# Designing a minibinder against a strictosidine synthase domain protein

The target is a strictosidine synthase conserved region domain-containing protein from the plant order Ranunculales. The sequence used may be one domain of it.

Target sequence: MVGFSSGRRGGFWREFAYTGQYRVRALCDGNRYPALERICGRPLGIKFNKQTCDLYIADAYFGIVRVGRNGGAATRLVSSAEGVPFKFTNNLDIHPDTGVLYFTDSSTRFTRMDHFGVTSSGDSTGRLMKYDPQTGEVTVLQSRLKFANGVVLSKNNDYILAEATGLIGL

Starting binder: MEVGVTTIVPIDSDDVDEELEQEAIEDAIEMIRKRLKEEGKKIKSISVTRERAKDGKRMLALTYTTEPLN

The site centres on a target strand running from Tyr159 to Leu167 and the loop just before it. The binder's first strand pairs with it through backbone hydrogen bonds, while a binder helix lies over target Tyr159, Leu161 and Glu163.

All structures and binding outcomes here are computed, not measured. Each variant is compared with the reference, the best design so far, which is initially the starting binder. Substitutions are always in the 70-residue binder, and residues with higher numbers belong to the target.

## 1. Positions 24 and 52

Problem: Is predicted binding worse or better with alanine 24 to aspartate and arginine 52 to threonine?

Solution: Worse. Binder residue 24 still rests on target Tyr159, but neighbouring Glu23 and Asp27 lose hydrogen bonds to the target loop. Position 52 has no steady contact either way. A carboxylate may sit poorly against the aromatic ring.

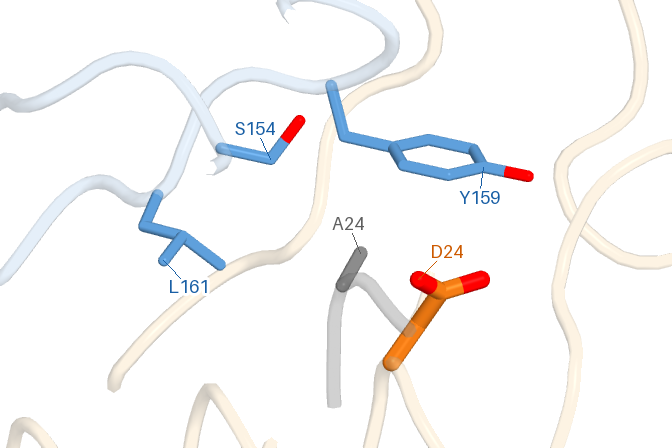
Alanine 24 to aspartate near target Ser154, Tyr159 and Leu161, with the old side chain gray, the new one orange and target residues blue. Throughout, dashed lines are the polar contacts of just the one model drawn; the text follows the consensus of the predictions, so the two can differ.

## 2. Positions 6 and 7

Problem: In which direction do threonine 6 to valine and threonine 7 to valine shift predicted affinity?

Solution: Upward, and this variant becomes the reference. Binder residue 6 trades a hydrogen bond with target Glu163 for packing against Leu161. Residue 7 keeps its backbone bond to Ala162 and now leans on that residue instead of Gln142. Valine keeps threonine's strand-friendly branching without the hydroxyl, which plausibly suits these nonpolar neighbours.

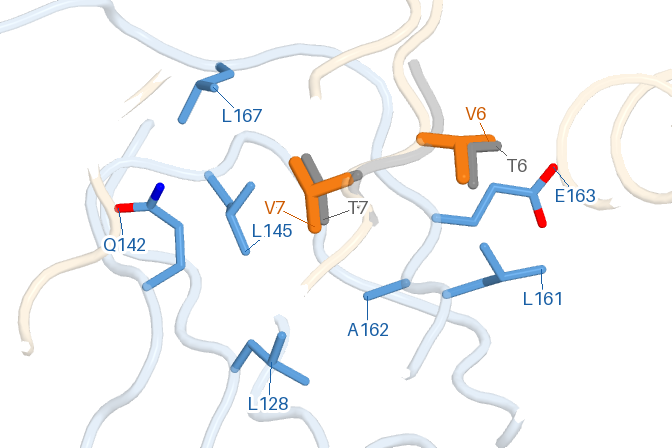
Threonines 6 and 7 to valine, near target Gln142, Leu161, Ala162 and Glu163.

## 3. Positions 11 and 53

Problem: Gain, loss or no change in predicted binding from isoleucine 11 to valine and alanine 53 to isoleucine?

Solution: No real change, so the reference stays. The shorter Val11 no longer reaches target His95, Tyr102 or Leu153, but keeps its backbone bond to Asp158. Ile53 finds no steady partner. The longer reach of Ile11 appears dispensable.

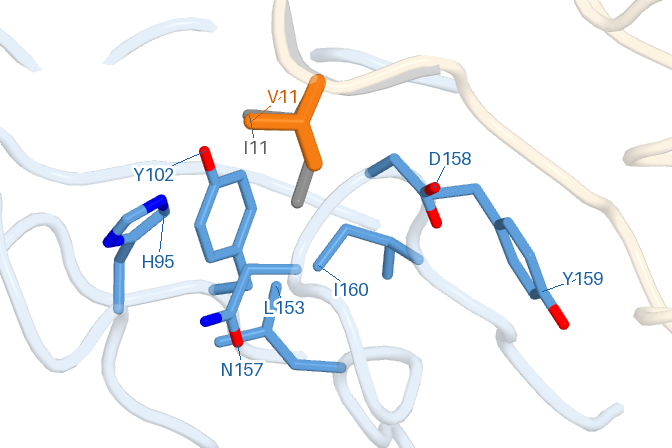
Isoleucine 11 to valine among target His95, Tyr102, Leu153 and Ile160.

## 4. Positions 3 and 4

Problem: Is binding expected to be worse or better with valine 3 to phenylalanine and glycine 4 to threonine?

Solution: Neither. Phe3 settles against target Thr165, and the binder shifts: residues 4 and 6 take over the backbone bonds to Ala164 and Ala162 from residues 5 and 7. The strand seems to slide into a comparable pairing.

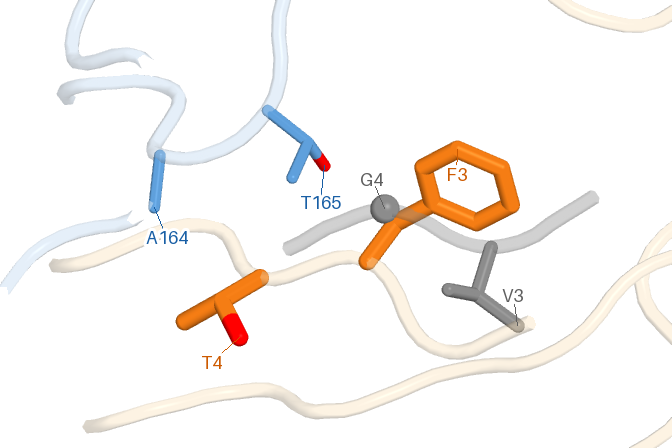
Valine 3 to phenylalanine and glycine 4 to threonine, beside target Ala164 and Thr165.

## 5. Positions 6, 11, 12 and 59

Problem: Which way does modelled affinity move with valine 6 to tryptophan, isoleucine 11 to asparagine, aspartate 12 to arginine and methionine 59 to leucine?

Solution: Sharply downward. Trp6 spreads across target Leu161 to Glu163, Asn11 hydrogen-bonds to Tyr102 but leaves His95 and Leu153, and Arg12 forms a salt bridge with Asp158. Leu59 keeps the contact with Gln142. Crowding at 6 or the cost of burying a polar group at 11 could outweigh the new bonds, though neither is isolated.

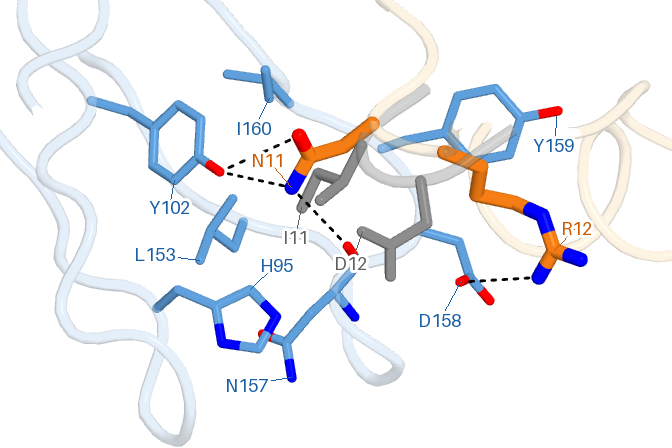
Isoleucine 11 to asparagine and aspartate 12 to arginine, near target Tyr102, Asn157 and Asp158.

## 6. Positions 4 and 8

Problem: Predicted gain, loss or no change from glycine 4 to valine and isoleucine 8 to tryptophan?

Solution: A large loss. Val4 picks up target Glu163, and Trp8 touches Tyr159 and Leu161 as isoleucine does. Farther off, binder Lys54 loses its hold on Val140 and Leu141. The bulky indole may be prying the interface out of shape.

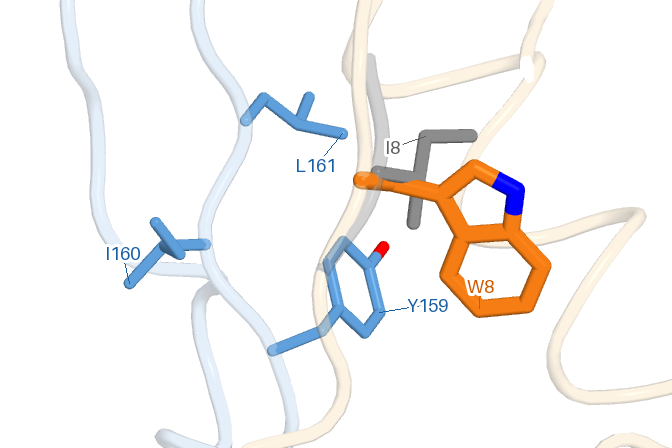
Isoleucine 8 to tryptophan against target Tyr159, Ile160 and Leu161.

## 7. Positions 13 and 17

Problem: Does the binder fare worse or better in the predictions with serine 13 to aspartate and aspartate 17 to asparagine?

Solution: Better, and both substitutions enter the reference. Neither loop position has a steady target contact before or after, although Asn17 grazes Tyr159. Binder Val16 gains contact with Tyr159, and Asp27 with Ser154. Direct contacts do not explain the result; the loop may simply settle more favorably.

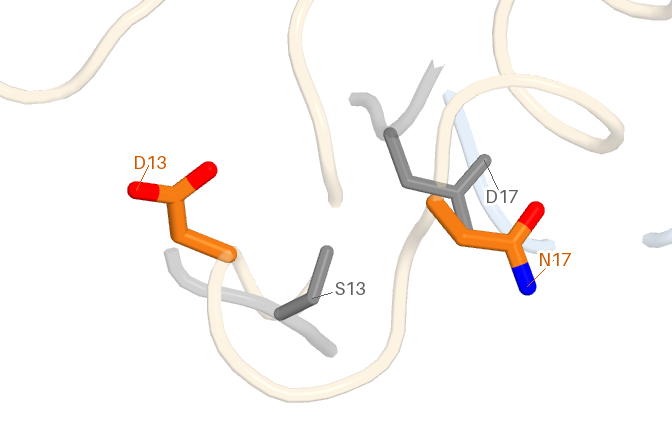
Serine 13 to aspartate and aspartate 17 to asparagine, with no target residue close enough to be drawn.

## 8. Positions 5 and 7

Problem: In which direction do valine 5 to glutamine and valine 7 to threonine shift expected affinity?

Solution: Downward. The backbone bonds survive, but residue 5 stops packing against target Ala164 and Gly166, and residue 7 against Ala162. Polar side chains probably cover this nonpolar stretch less well.

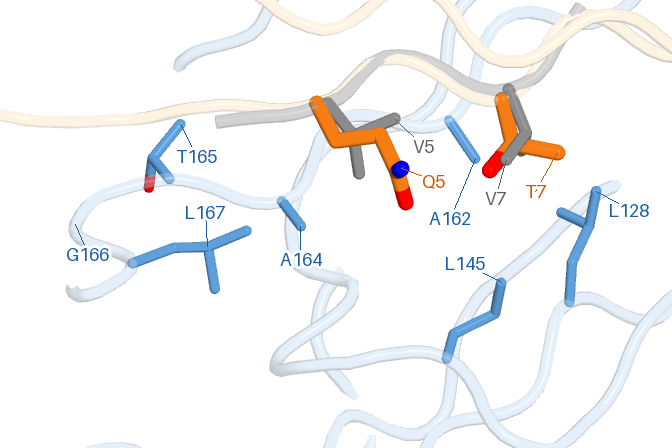
Valine 5 to glutamine and valine 7 to threonine, near target Ala162, Ala164 and Gly166.

## 9. Positions 3 and 7

Problem: Gain, loss or no change in computed binding from valine 3 to isoleucine and valine 7 to threonine?

Solution: Essentially no change. Ile3, replacing a largely idle valine, forms a backbone bond with target Gly166 and touches Leu167 and Ile168. Thr7 swaps packing on Ala162 for Gln142. Either the longer pairing offsets the threonine, or glutamine drives the previous variant's predicted loss.

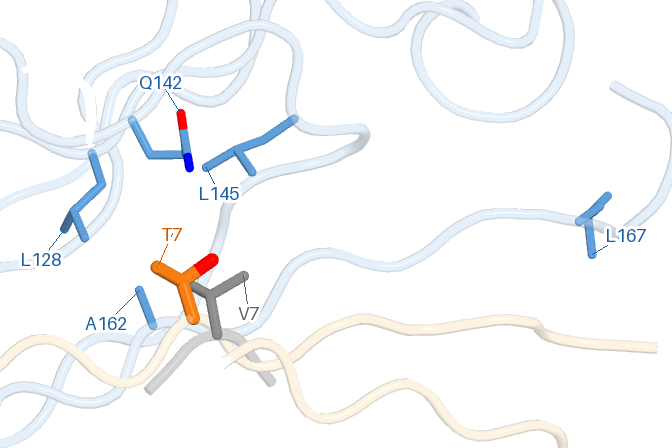
Valine 7 to threonine near target Gln142, Leu145 and Ala162.

## 10. Positions 8 and 27

Problem: Is predicted binding worse or better with isoleucine 8 to valine and aspartate 27 to proline?

Solution: Worse. Val8 still meets target Tyr159 and Leu161, but Pro27 gives up aspartate's contact with Ser154 and hydrogen bond to the Lys155 backbone. Proline also tends to disrupt helices, making it the likelier cause.

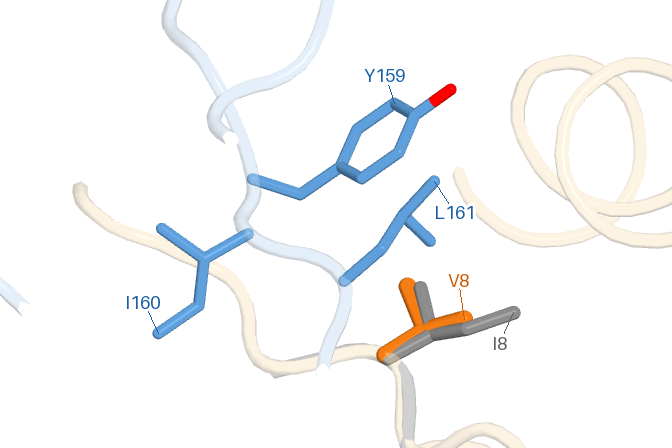
Isoleucine 8 to valine beside target Tyr159 and Leu161.

## 11. Positions 4 and 7

Problem: Which way do glycine 4 to tyrosine and valine 7 to phenylalanine move predicted affinity?

Solution: Downward. Tyr4 lies against target Thr165, and Phe7 reaches Leu145 in place of its packing on Ala162. Binder Val5 comes away from Ala164 and Gly166, suggesting that the rings disturb the strand's close fit.

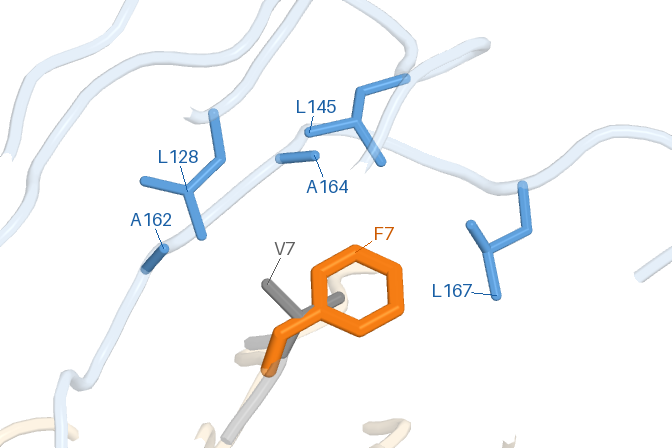
Valine 7 to phenylalanine near target Leu128, Leu145 and Ala162.

## 12. Positions 9 and 54

Problem: Modelled gain, loss or no change from valine 9 to leucine and lysine 54 to methionine?

Solution: Loss. Leu9 touches target Tyr159 but lacks valine's backbone bond to Ile160. Met54 lies more broadly along Val140 to Ser143, yet cannot keep lysine's salt bridge with Glu82. Either missing polar link could be responsible.

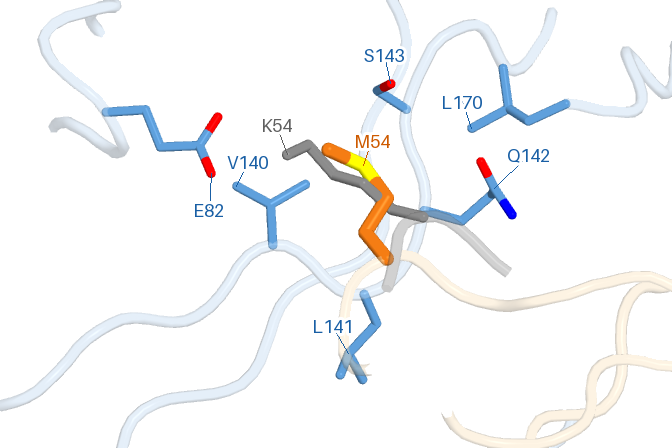
Lysine 54 to methionine near target Glu82 and Val140 to Ser143.

## 13. Positions 5 and 12

Problem: Is computed binding worse or better with valine 5 to isoleucine and aspartate 12 to serine?

Solution: Neither. Ile5 preserves valine's contacts and adds target Leu167, while residue 12 only brushes Asp158 in both forms. Position 5 seems to accept either branched nonpolar side chain.

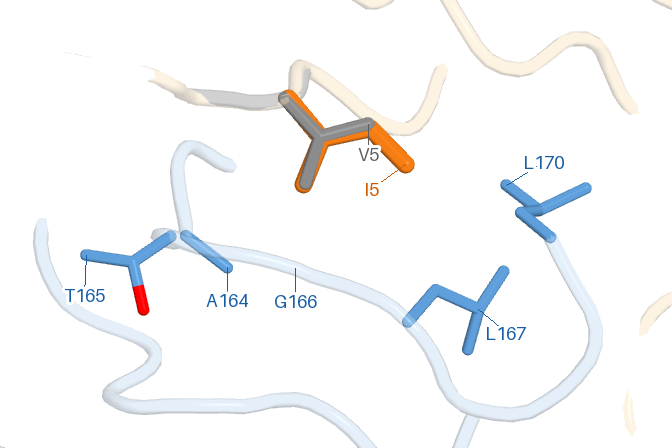
Valine 5 to isoleucine beside target Ala164, Gly166 and Leu167.

## 14. Positions 3, 11, 61 and 69

Problem: Where does predicted affinity go with valine 3 to isoleucine, isoleucine 11 to proline, alanine 61 to valine and leucine 69 to alanine?

Solution: Steeply downward. Pro11 has no backbone NH to donate, and it loses the bond to target Asp158 along with contacts to Tyr102, Leu153 and Tyr159. Val61 reaches Leu170, while positions 3 and 69 make little or no contact. The proline is the main suspect, though it is not tested alone.

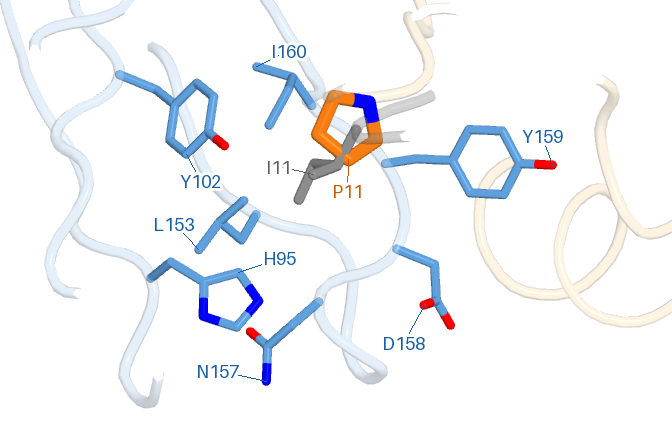
Isoleucine 11 to proline among target Tyr102, Leu153, Asp158 and Ile160.

## 15. Positions 24 and 27

Problem: Expected gain, loss or no change from alanine 24 to isoleucine and aspartate 27 to serine?

Solution: Loss. Ile24 stays on target Tyr159, but Ser27 lets go of Ser154 and Lys155, and binder Glu23 loses its bond to Asn156. As in variant 1, a larger residue at 24 may push the helix off the loop, and serine may be too short to reach it.

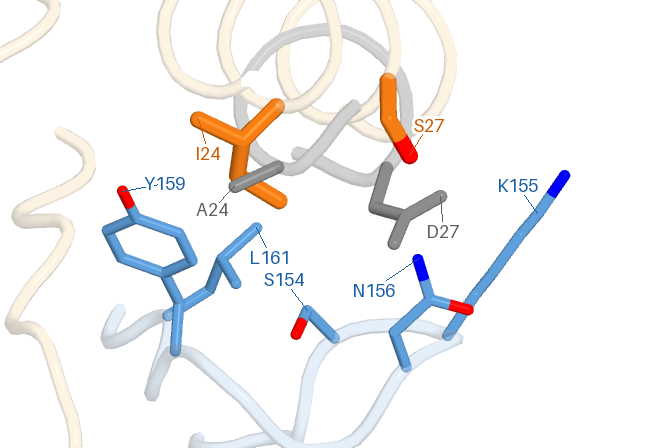
Alanine 24 to isoleucine and aspartate 27 to serine, near target Ser154, Lys155 and Tyr159.

## 16. Positions 10, 11, 16 and 27

Problem: Is modelled binding worse or better with proline 10 to valine, isoleucine 11 to valine, valine 16 to serine and aspartate 27 to glutamate?

Solution: Neither. Residues 10 and 16 loosen from target Tyr159, and Val11 touches less but stays bonded to Asp158. Glu27 keeps the bond to the Lys155 backbone and adds one to Tyr159. Retaining a carboxylate at 27 may be what proline and serine miss.

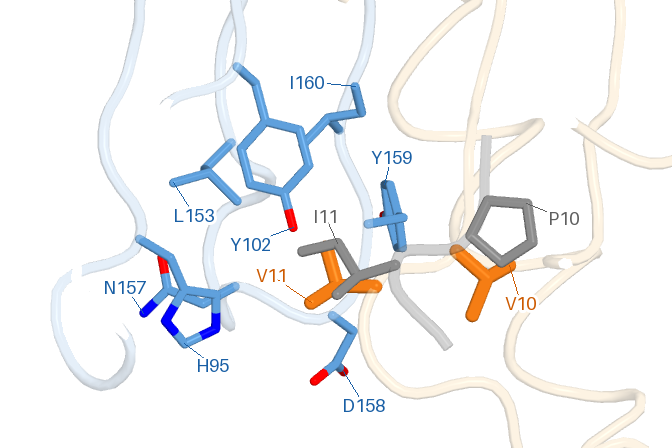
Proline 10 and isoleucine 11 to valine, near target Asp158, Tyr159 and Ile160.

## 17. Positions 9 and 12

Problem: In which direction do valine 9 to tryptophan and aspartate 12 to histidine shift computed affinity?

Solution: In neither direction. Trp9 reaches target Leu141 and Gln142 while keeping the backbone bond to Ile160, and His12 moves onto Asp158. Set beside the leucine variant, this suggests that backbone pairing matters more than size at position 9.

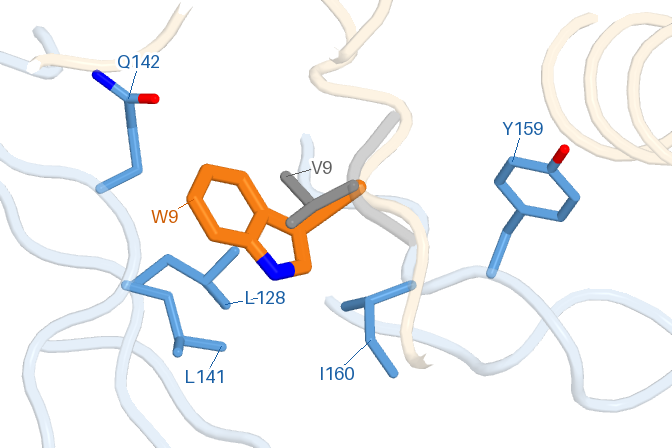
Valine 9 to tryptophan near target Leu141, Gln142 and Ile160.

## 18. Positions 11, 23, 30 and 52

Problem: Predicted gain, loss or no change from isoleucine 11 to valine, glutamate 23 to aspartate, glutamate 30 to alanine and arginine 52 to glutamate?

Solution: No appreciable change. Val11 again holds target Asp158. Residues 23 and 52 lose hydrogen bonds to Asn156 and Gln142. Ala30 drops the salt bridge with Lys155, but binder Asp27 forms one instead. These outlying polar contacts look replaceable.

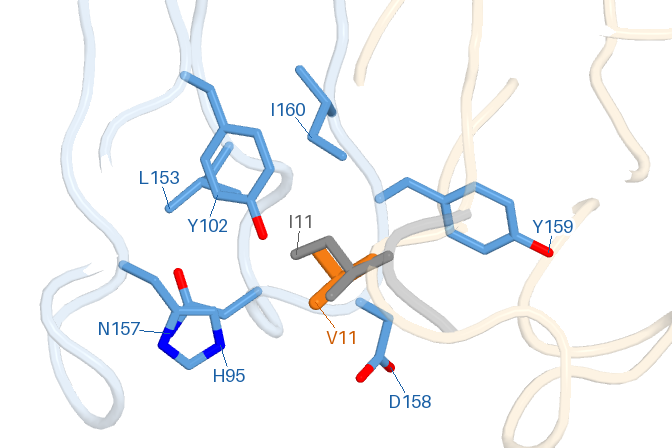
Isoleucine 11 to valine near target His95, Asp158, Tyr159 and Ile160.

## 19. Positions 3, 10, 35 and 38

Problem: Is predicted binding worse or better with valine 3 to isoleucine, proline 10 to phenylalanine, arginine 35 to leucine and glutamate 38 to lysine?

Solution: Better, and this variant becomes the reference. Phe10 takes proline's place against target Tyr159, and Leu35 stays on Glu163 without arginine's salt bridge. Positions 3 and 38 make little or no contact. An aromatic partner for Tyr159 and a more regular strand backbone could explain the gain, but the four substitutions share the credit.

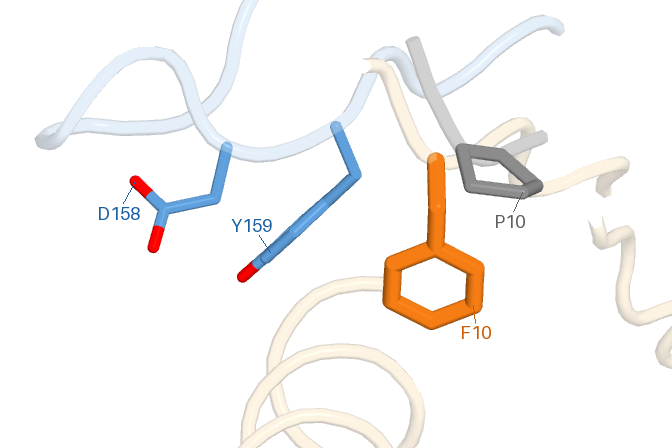
Proline 10 to phenylalanine beside target Asp158 and Tyr159.

## What the target wants

The best design is variant 19, which also carries the substitutions of variants 2 and 7. It is predicted to bind far better than the starting binder, with a confidently modelled interface.

Final binder: MEIGVVVIVFIDDDDVNEELEQEAIEDAIEMIRKLLKKEGKKIKSISVTRERAKDGKRMLALTYTTEPLN

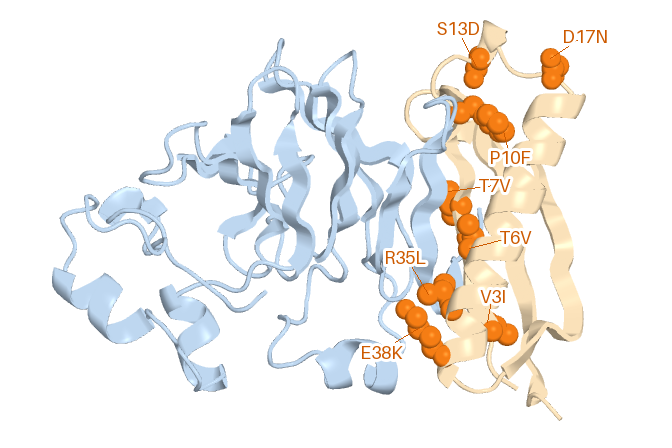
The final complex, with the target pale blue, the binder pale orange and side chains that differ from the start as orange spheres.

The predictions favor a binder strand whose residues 5, 7, 9 and 11 pair by backbone with target Ala164, Ala162, Ile160 and Asp158. Its side chains are best kept nonpolar and mostly branched: valine or isoleucine at 5 and 11, valine at 6 and 7, and isoleucine at 8. Position 9 has room for something larger if its backbone bond survives.

Target Tyr159 and Leu161 form the central surface, covered by binder Ile8, Phe10, Leu20, Ala24 and Met31. The favored helix has a small residue at 24 and a carboxylate at 27. To one side, binder Lys54 and Asp55 form salt bridges with target Glu82 and Lys130.

Although each comes with other substitutions, the predictions argue against bulky rings at 6, 7 and 8, glutamine at 5, asparagine or proline at 11, larger residues at 24, proline or serine at 27, and removing the charge at 54. Extra contacts alone do not reliably improve predicted binding.